Side-chain preferences of a nanobody modelled against HypA/HybF

The starting design was a 114-residue nanobody (VHH), modelled with its CDRs and a framework face against helices and adjoining loops of the hydrogenase nickel incorporation protein HypA/HybF from Bacillales. All structures and binding outcomes described here came from computational prediction, not from measurement.

Target sequence: MHEVSLIYEVLVHVEQASRQEGMDKVTTIKLTIGNQMMVMPEALQFAFDTLRKEPAAEAELKWEIVEGNDFYIDYIEGEEASD

Starting nanobody: QVQLQESGGGLVQAGGSLRLSCAASGSISSSDFMGWYRQAPGKQREFVAISANGRTKEAGSVKGRFTISRDNAKNTVYLQMNSLEPEDTAVYYCNVFKGETDYWGQGTQVTVSA

The two are predicted to dock like this:
Amino acid sequence: MHEVSLIYEVLVHVEQASRQEGMDKVTTIKLTIGNQMMVMPEALQFAFDTLRKEPAAEAELKWEIVEGNDFYIDYIEGEEASD
Amino acid sequence: QVQLQESGGGLVQAGGSLRLSCAASGSISSSDFMGWYRQAPGKQREFVAISANGRTKEAGSVKGRFTISRDNAKNTVYLQMNSLEPEDTAVYYCNVFKGETDYWGQGTQVTVSA
């Protein structure tokens, strides 16, 4: 499943980035998706909801559709560990 | 390795129903993704339905008419297609995502005549 594979890789990168940035909770993941990537947002959202886990277990997925065939993480937002 | 065998496609008149089946070889867990895509001549591939962890989602264009279901004991996913319209004419592909790998069937033709 194209969308599932993409989300799997996104979550791997988010987990790594959150660890490097000291986030214990990711709250937002924003993607840029090229319209030539043939990504169906409904399937993408389903895959995200199914695969997400700590630290992104409650994160909101957002995206923007652009011209072309790019697919990348724009940014993540999160909360640092207390203390 | 996973091999997929679709069945149940064919010719049907508008308003009719079909049930597609896709049997997967090998071990498939309830957490693995199973689903359906379709492609009509001259159109882009279209998501139809997906299932994992006891949850399902059908595409908005077929919601209320198509229902995905699955029998984990038989490693089989189904697509019940009701109230078929000529616009549903396409090759329907079964898909499984297991581990980090996508698996696709060869496709089964569904043709809906007016």

Residues were numbered sequentially along each chain, not by an antibody scheme. In CDR1, the binder's F33 lay against target V4, F46, A47, T50 and L51. The CDR2 residues I50, A52, R55 and K57 gathered around target F46, while N95, F97, E100 and D102 of CDR3 met the target's N-terminal stretch from M1 to Y8. From the framework, Y37 hydrogen-bonded to target E3, Q44 touched M38, and F47 covered M40, E42 and A43. Each candidate carried mutations in the binder and was compared with the template, the best design up to that point.

Mutating K to I at position 57 in CDR2 strengthened predicted binding. The lysine had rested on target F46, and isoleucine kept that contact while also meeting E42. A branched hydrocarbon probably suited the aromatic surface better than a flexible, charged chain. This candidate became the template.

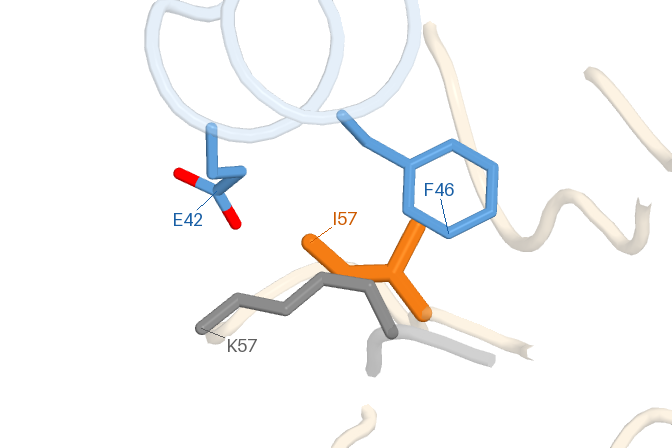
K to I at position 57 beside target E42 and F46, with the old side chain gray, the new one orange and target residues blue. Each close-up shows one of several predicted models, with close polar atoms joined by dashes; only those that persist from model to model count as bonds in the text.

Changing I to V at position 50 weakened predicted binding, and the template was kept. Valine still touched target M1 and F46, but target E42 lost its contact with binder F47 and its hydrogen bond to the backbone of binder G60. The shorter side chain may have filled the space less well and unsettled the neighboring framework.

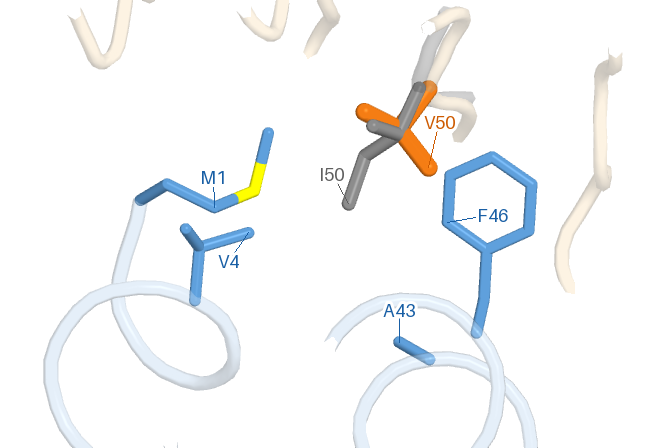
I to V at position 50, with target M1, V4, A43 and F46.

A candidate with I to L at position 50 outperformed the template in silico and replaced it. Leucine stayed on target F46 and exchanged M1 for V4. It matches isoleucine in size but branches farther from the backbone, so the gain probably came from shape and reach.

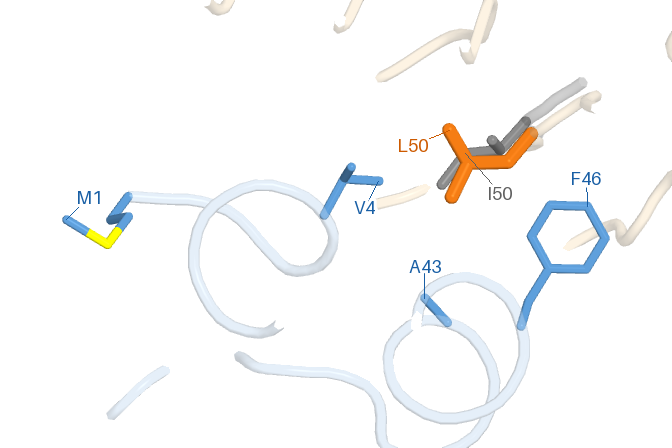
I to L at position 50, with target M1, V4, A43 and F46.

Together, F to L at position 33 and N to Y at position 95 were expected to help, and both were carried forward. L33 retained target V4, F46, T50 and L51 but gave up A47. In the template, N95 had come to hydrogen-bond with target H2, and tyrosine preserved that bond while laying its ring against H2 and V4. Binder A52 gained target T50, F97 traded target S5 for L51, and R55 lost its hydrogen bond to T50. The nonpolar surfaces may have fitted more closely, but neither mutation could be credited alone.

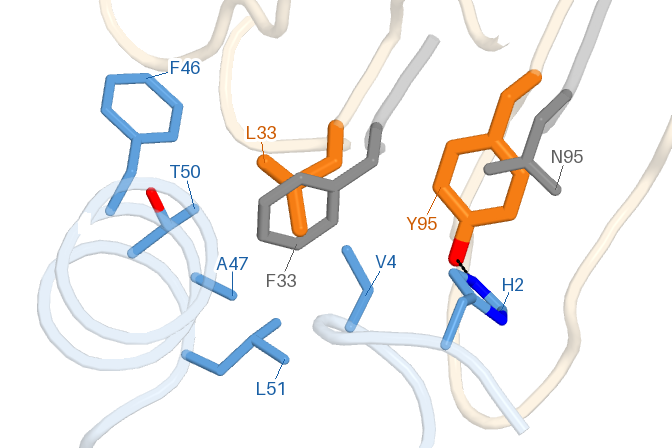
F to L at position 33 and N to Y at position 95, with target H2, V4, F46, A47, T50 and L51.

Predicted binding was about the same with S to H at position 31, so the template stood. Both side chains only grazed target T50, suggesting that this CDR1 position lay too far out to matter much.

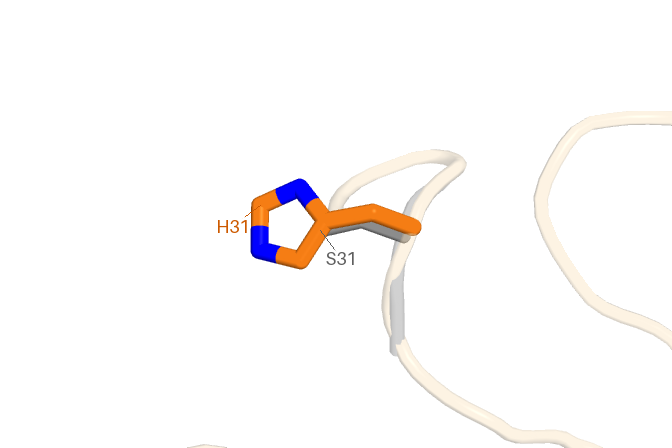
S to H at position 31, with no target residue near enough to be drawn.

E to M at position 100 likewise made little predicted difference and was not adopted. Methionine lay against target Y8 as glutamate had, but without the hydrogen bond, which therefore seemed dispensable.

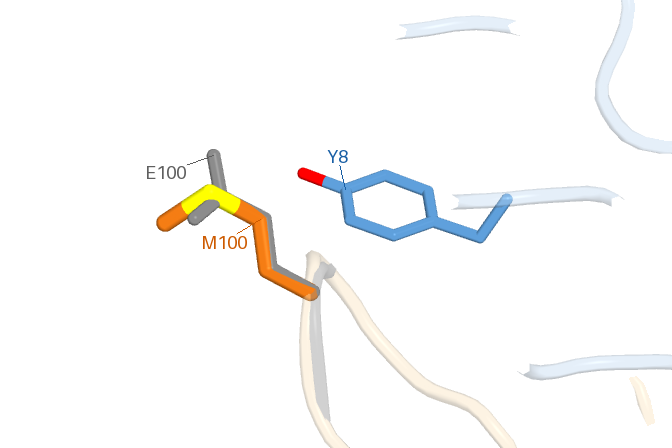
E to M at position 100, with target Y8.

Pairing I to V at position 57 with E to Y at position 100 gave a candidate level with the template in silico, and neither mutation was kept. Valine preserved the contacts with target E42 and F46, consistent with a branched nonpolar residue sufficing there. Tyrosine touched target Y8 without hydrogen-bonding to it.

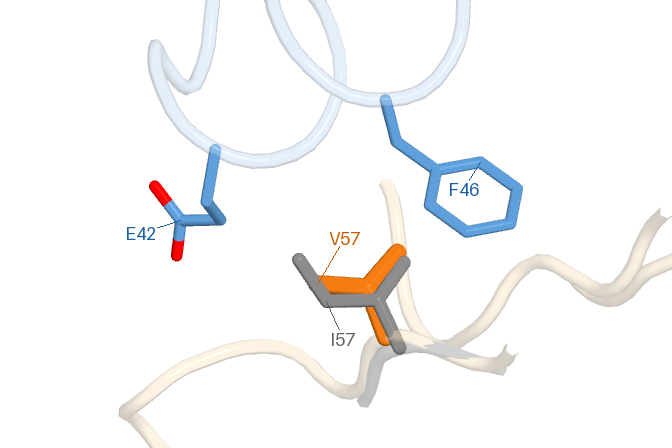
I to V at position 57, with target E42 and F46.

The combination of T to E at position 56 and F to Y at position 97 was expected to hurt and was dropped. Position 56 remained at the fringe of target F46, while Y97 held on to target V4 and L51 but lost Y8. A hydroxyl may have been awkward in that nonpolar site, although the new charge at position 56 could also have contributed.

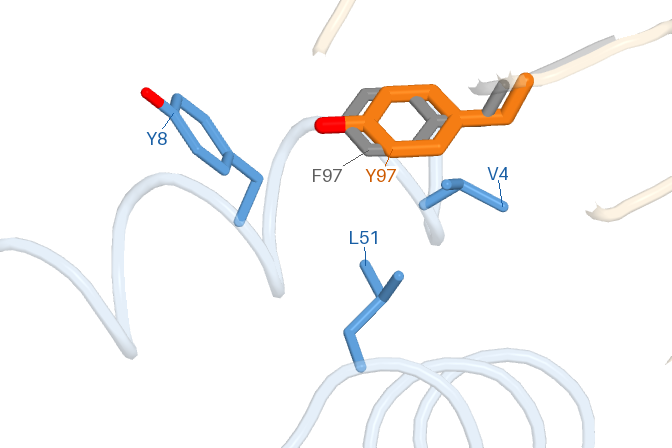
F to Y at position 97, with target V4, Y8 and L51.

Replacing E with G at position 100 left predicted binding essentially unchanged, and the template remained. Glycine scarcely reached target Y8, so even the packing of this side chain appeared to add little.

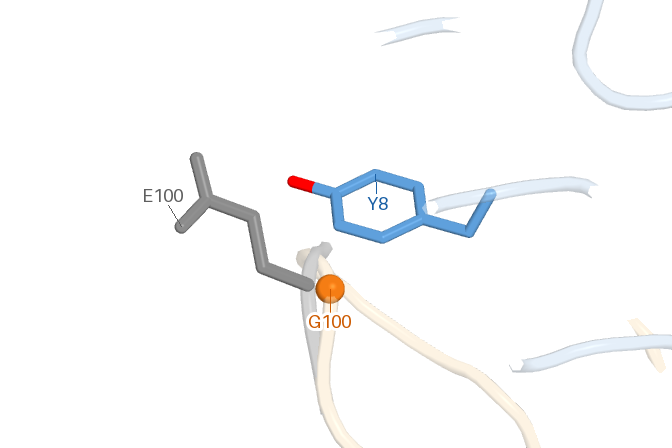
E to G at position 100, with target Y8.

With S to P at position 51, predicted binding was far weaker, and the mutation was discarded. The serine had only brushed target F46, yet the candidate could not be placed reliably on the target. Proline restricts the backbone and lacks an amide hydrogen, so it may have distorted the strand carrying binder L50 and A52.

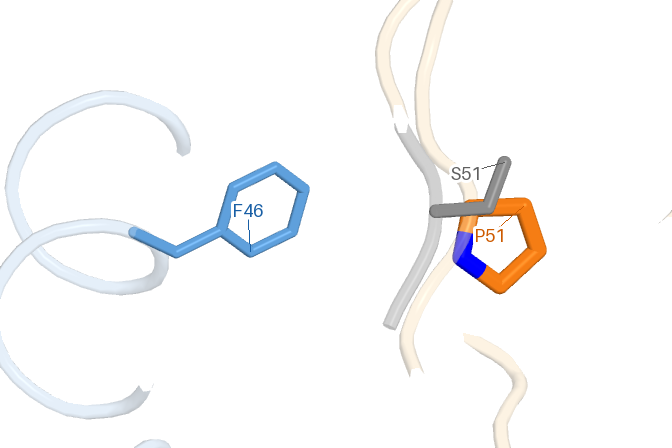
S to P at position 51, with target F46.

A candidate combining E to I at position 100 and D to Q at position 102 underperformed in silico and was set aside. Isoleucine touched target Y8 without a hydrogen bond. Aspartate had bonded to target H2 and S5, whereas glutamine bonded only to S5. Given the tolerance at position 100, the lost bond to H2 was the likelier cause, though it was not tested alone.

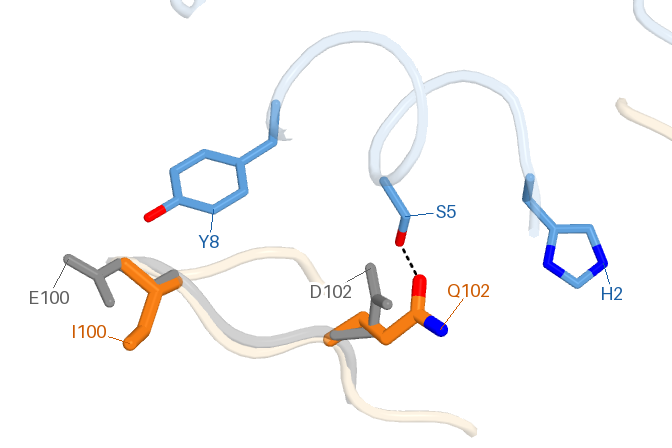
E to I at position 100 and D to Q at position 102, with target H2, S5 and Y8.

L to F at position 50 had no clear effect on predicted binding, and leucine was retained. The ring added target A43 to the contacts with V4 and F46, but binder L33 lost target L51. The site seemed to accept extra bulk, with gain and loss perhaps cancelling.

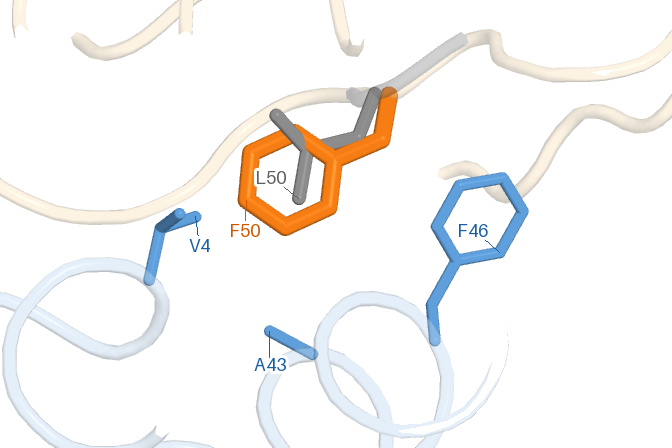
L to F at position 50, with target V4, A43 and F46.

T to V at position 56 was neutral in silico and was not carried forward. Like threonine, the similarly shaped valine hardly met target F46, so its greater hydrophobicity probably had little to act on.

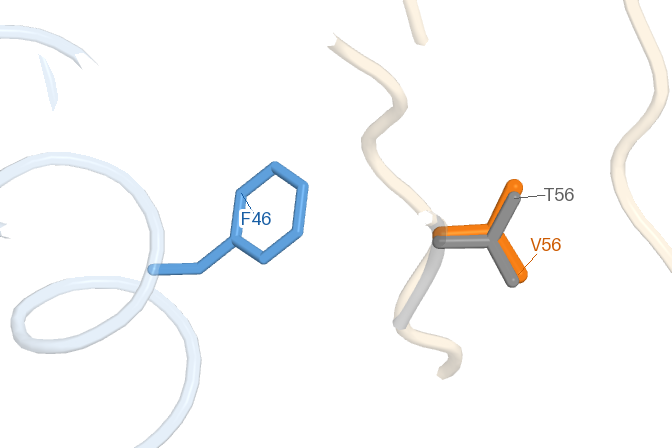
T to V at position 56, with target F46.

When Y was changed to L at position 95, predicted binding held roughly steady, and the template stayed. Leucine still lay against target H2 but lost the hydrogen bond to it and the contact with V4, while binder D102 lost its bond to target S5. The contacts did not explain why these losses cost so little.

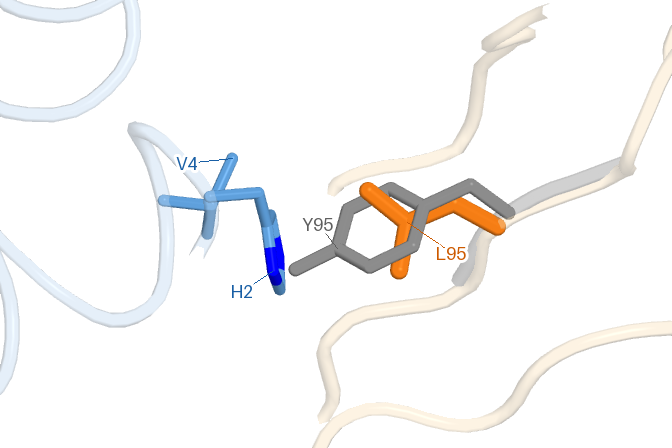
Y to L at position 95, with target H2 and V4.

S to I at position 51 with Y to R at position 95 was expected to hurt greatly, and both were rejected. Position 51 stayed marginal to target F46, while arginine touched target V4 but no longer H2. The disturbance spread, as binder L33 lost target L51, Y37 its hydrogen bond to E3, and Q44 its contact with M38. A partly buried charge at position 95 or crowding of CDR2 at position 51 could have been responsible.

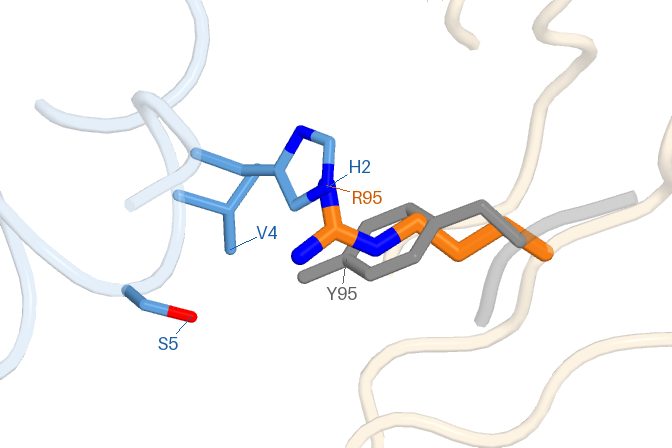
Y to R at position 95, with target H2, V4 and S5.

Introducing R to F at position 55 and D to T at position 102 made predicted binding much weaker, so the template was unchanged. Arginine had lain on target F46 and aspartate had bonded to target H2 and S5, but the candidate had no dependable binding geometry. Loss of the aspartate was again a plausible factor, though inseparable from the mutation at position 55.

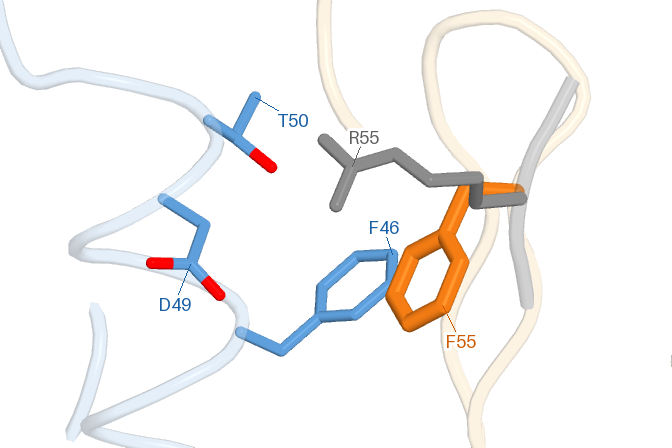
R to F at position 55, overlaid on the template's pose, with target F46, D49 and T50.

The candidate with N to D at position 53 performed much like the template in silico and did not replace it. Either residue was only marginally in contact with target T50. Binder R55 regained its hydrogen bond to T50, with no evident benefit.

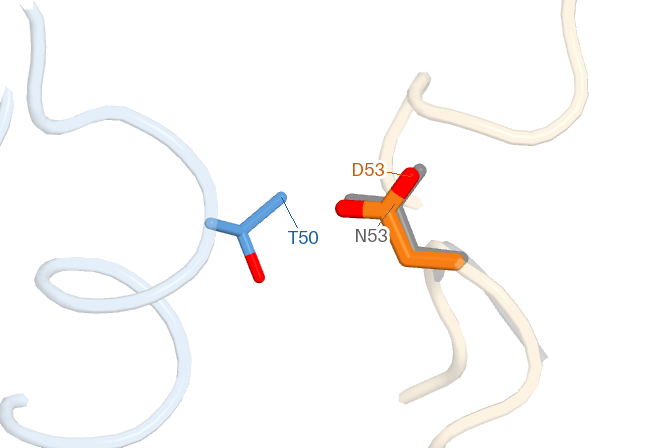
N to D at position 53, with target T50.

Mutating F to E at position 97 sharply weakened predicted binding, and phenylalanine was kept. Its ring had spanned target V4, Y8 and L51, whereas the glutamate candidate found no trustworthy pose. Removing the ring and bringing a charge to that hydrophobic patch was probably costly.

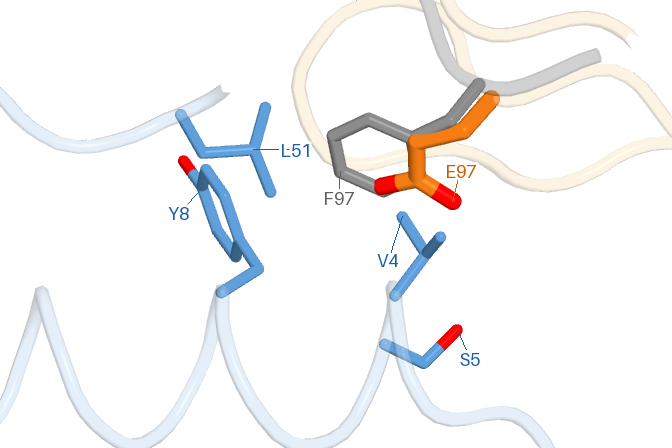
F to E at position 97, with target V4, S5, Y8 and L51.

L to Q at position 33 underperformed by a wide margin in silico and was not adopted. Leucine had sat among target V4, F46, T50 and L51, and with glutamine the complex could not be modelled with confidence. The two residues are of similar size, which pointed to polarity as the problem.

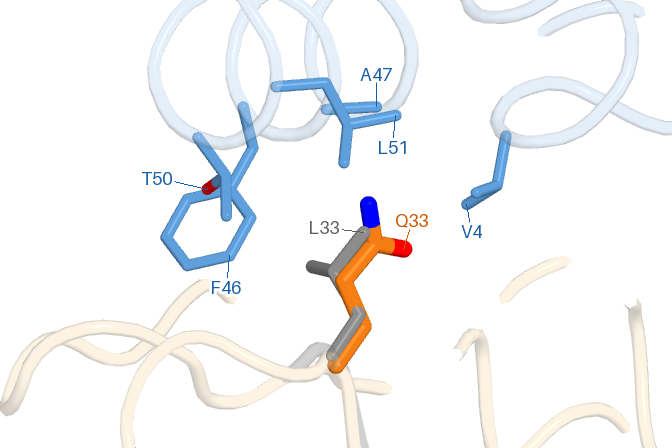
L to Q at position 33, overlaid on the template's pose, with target V4, F46, A47, T50 and L51.

The best design overall carried F to L at position 33, I to L at position 50, K to I at position 57 and N to Y at position 95. Its predicted binding was far stronger than that of the starting design, and its interface was modelled with confidence.

Final nanobody: QVQLQESGGGLVQAGGSLRLSCAASGSISSSDLMGWYRQAPGKQREFVALSANGRTIEAGSVKGRFTISRDNAKNTVYLQMNSLEPEDTAVYYCYVFKGETDYWGQGTQVTVSA

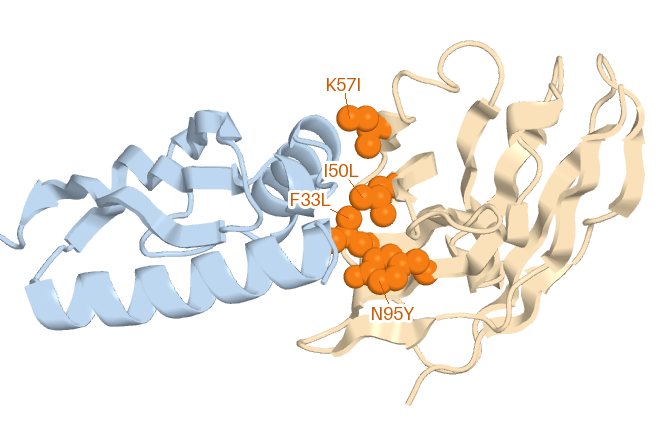
The whole final complex, with the target pale blue, the binder pale orange and side chains that differ from the start as orange spheres.

Overall, the predictions favored nonpolar cover over target V4, F46 and L51. On the binder, this meant leucine at position 33, phenylalanine at 97, leucine or phenylalanine at 50, and a branched hydrophobic residue at 57. Near target H2, tyrosine and leucine served about equally at position 95, and aspartate appeared preferable at 102, although it was only replaced in paired mutations. Framework Y37, Q44 and F47 extended the interface but were never varied, while positions 31, 53, 56 and 100 tolerated substitution without gain. The predictions argued against glutamine at 33, glutamate at 97, a side chain as short as valine at 50 and proline at 51. Less certainly, because each came in a pair, they also disfavored isoleucine at 51, phenylalanine at 55, arginine at 95 and tyrosine at 97.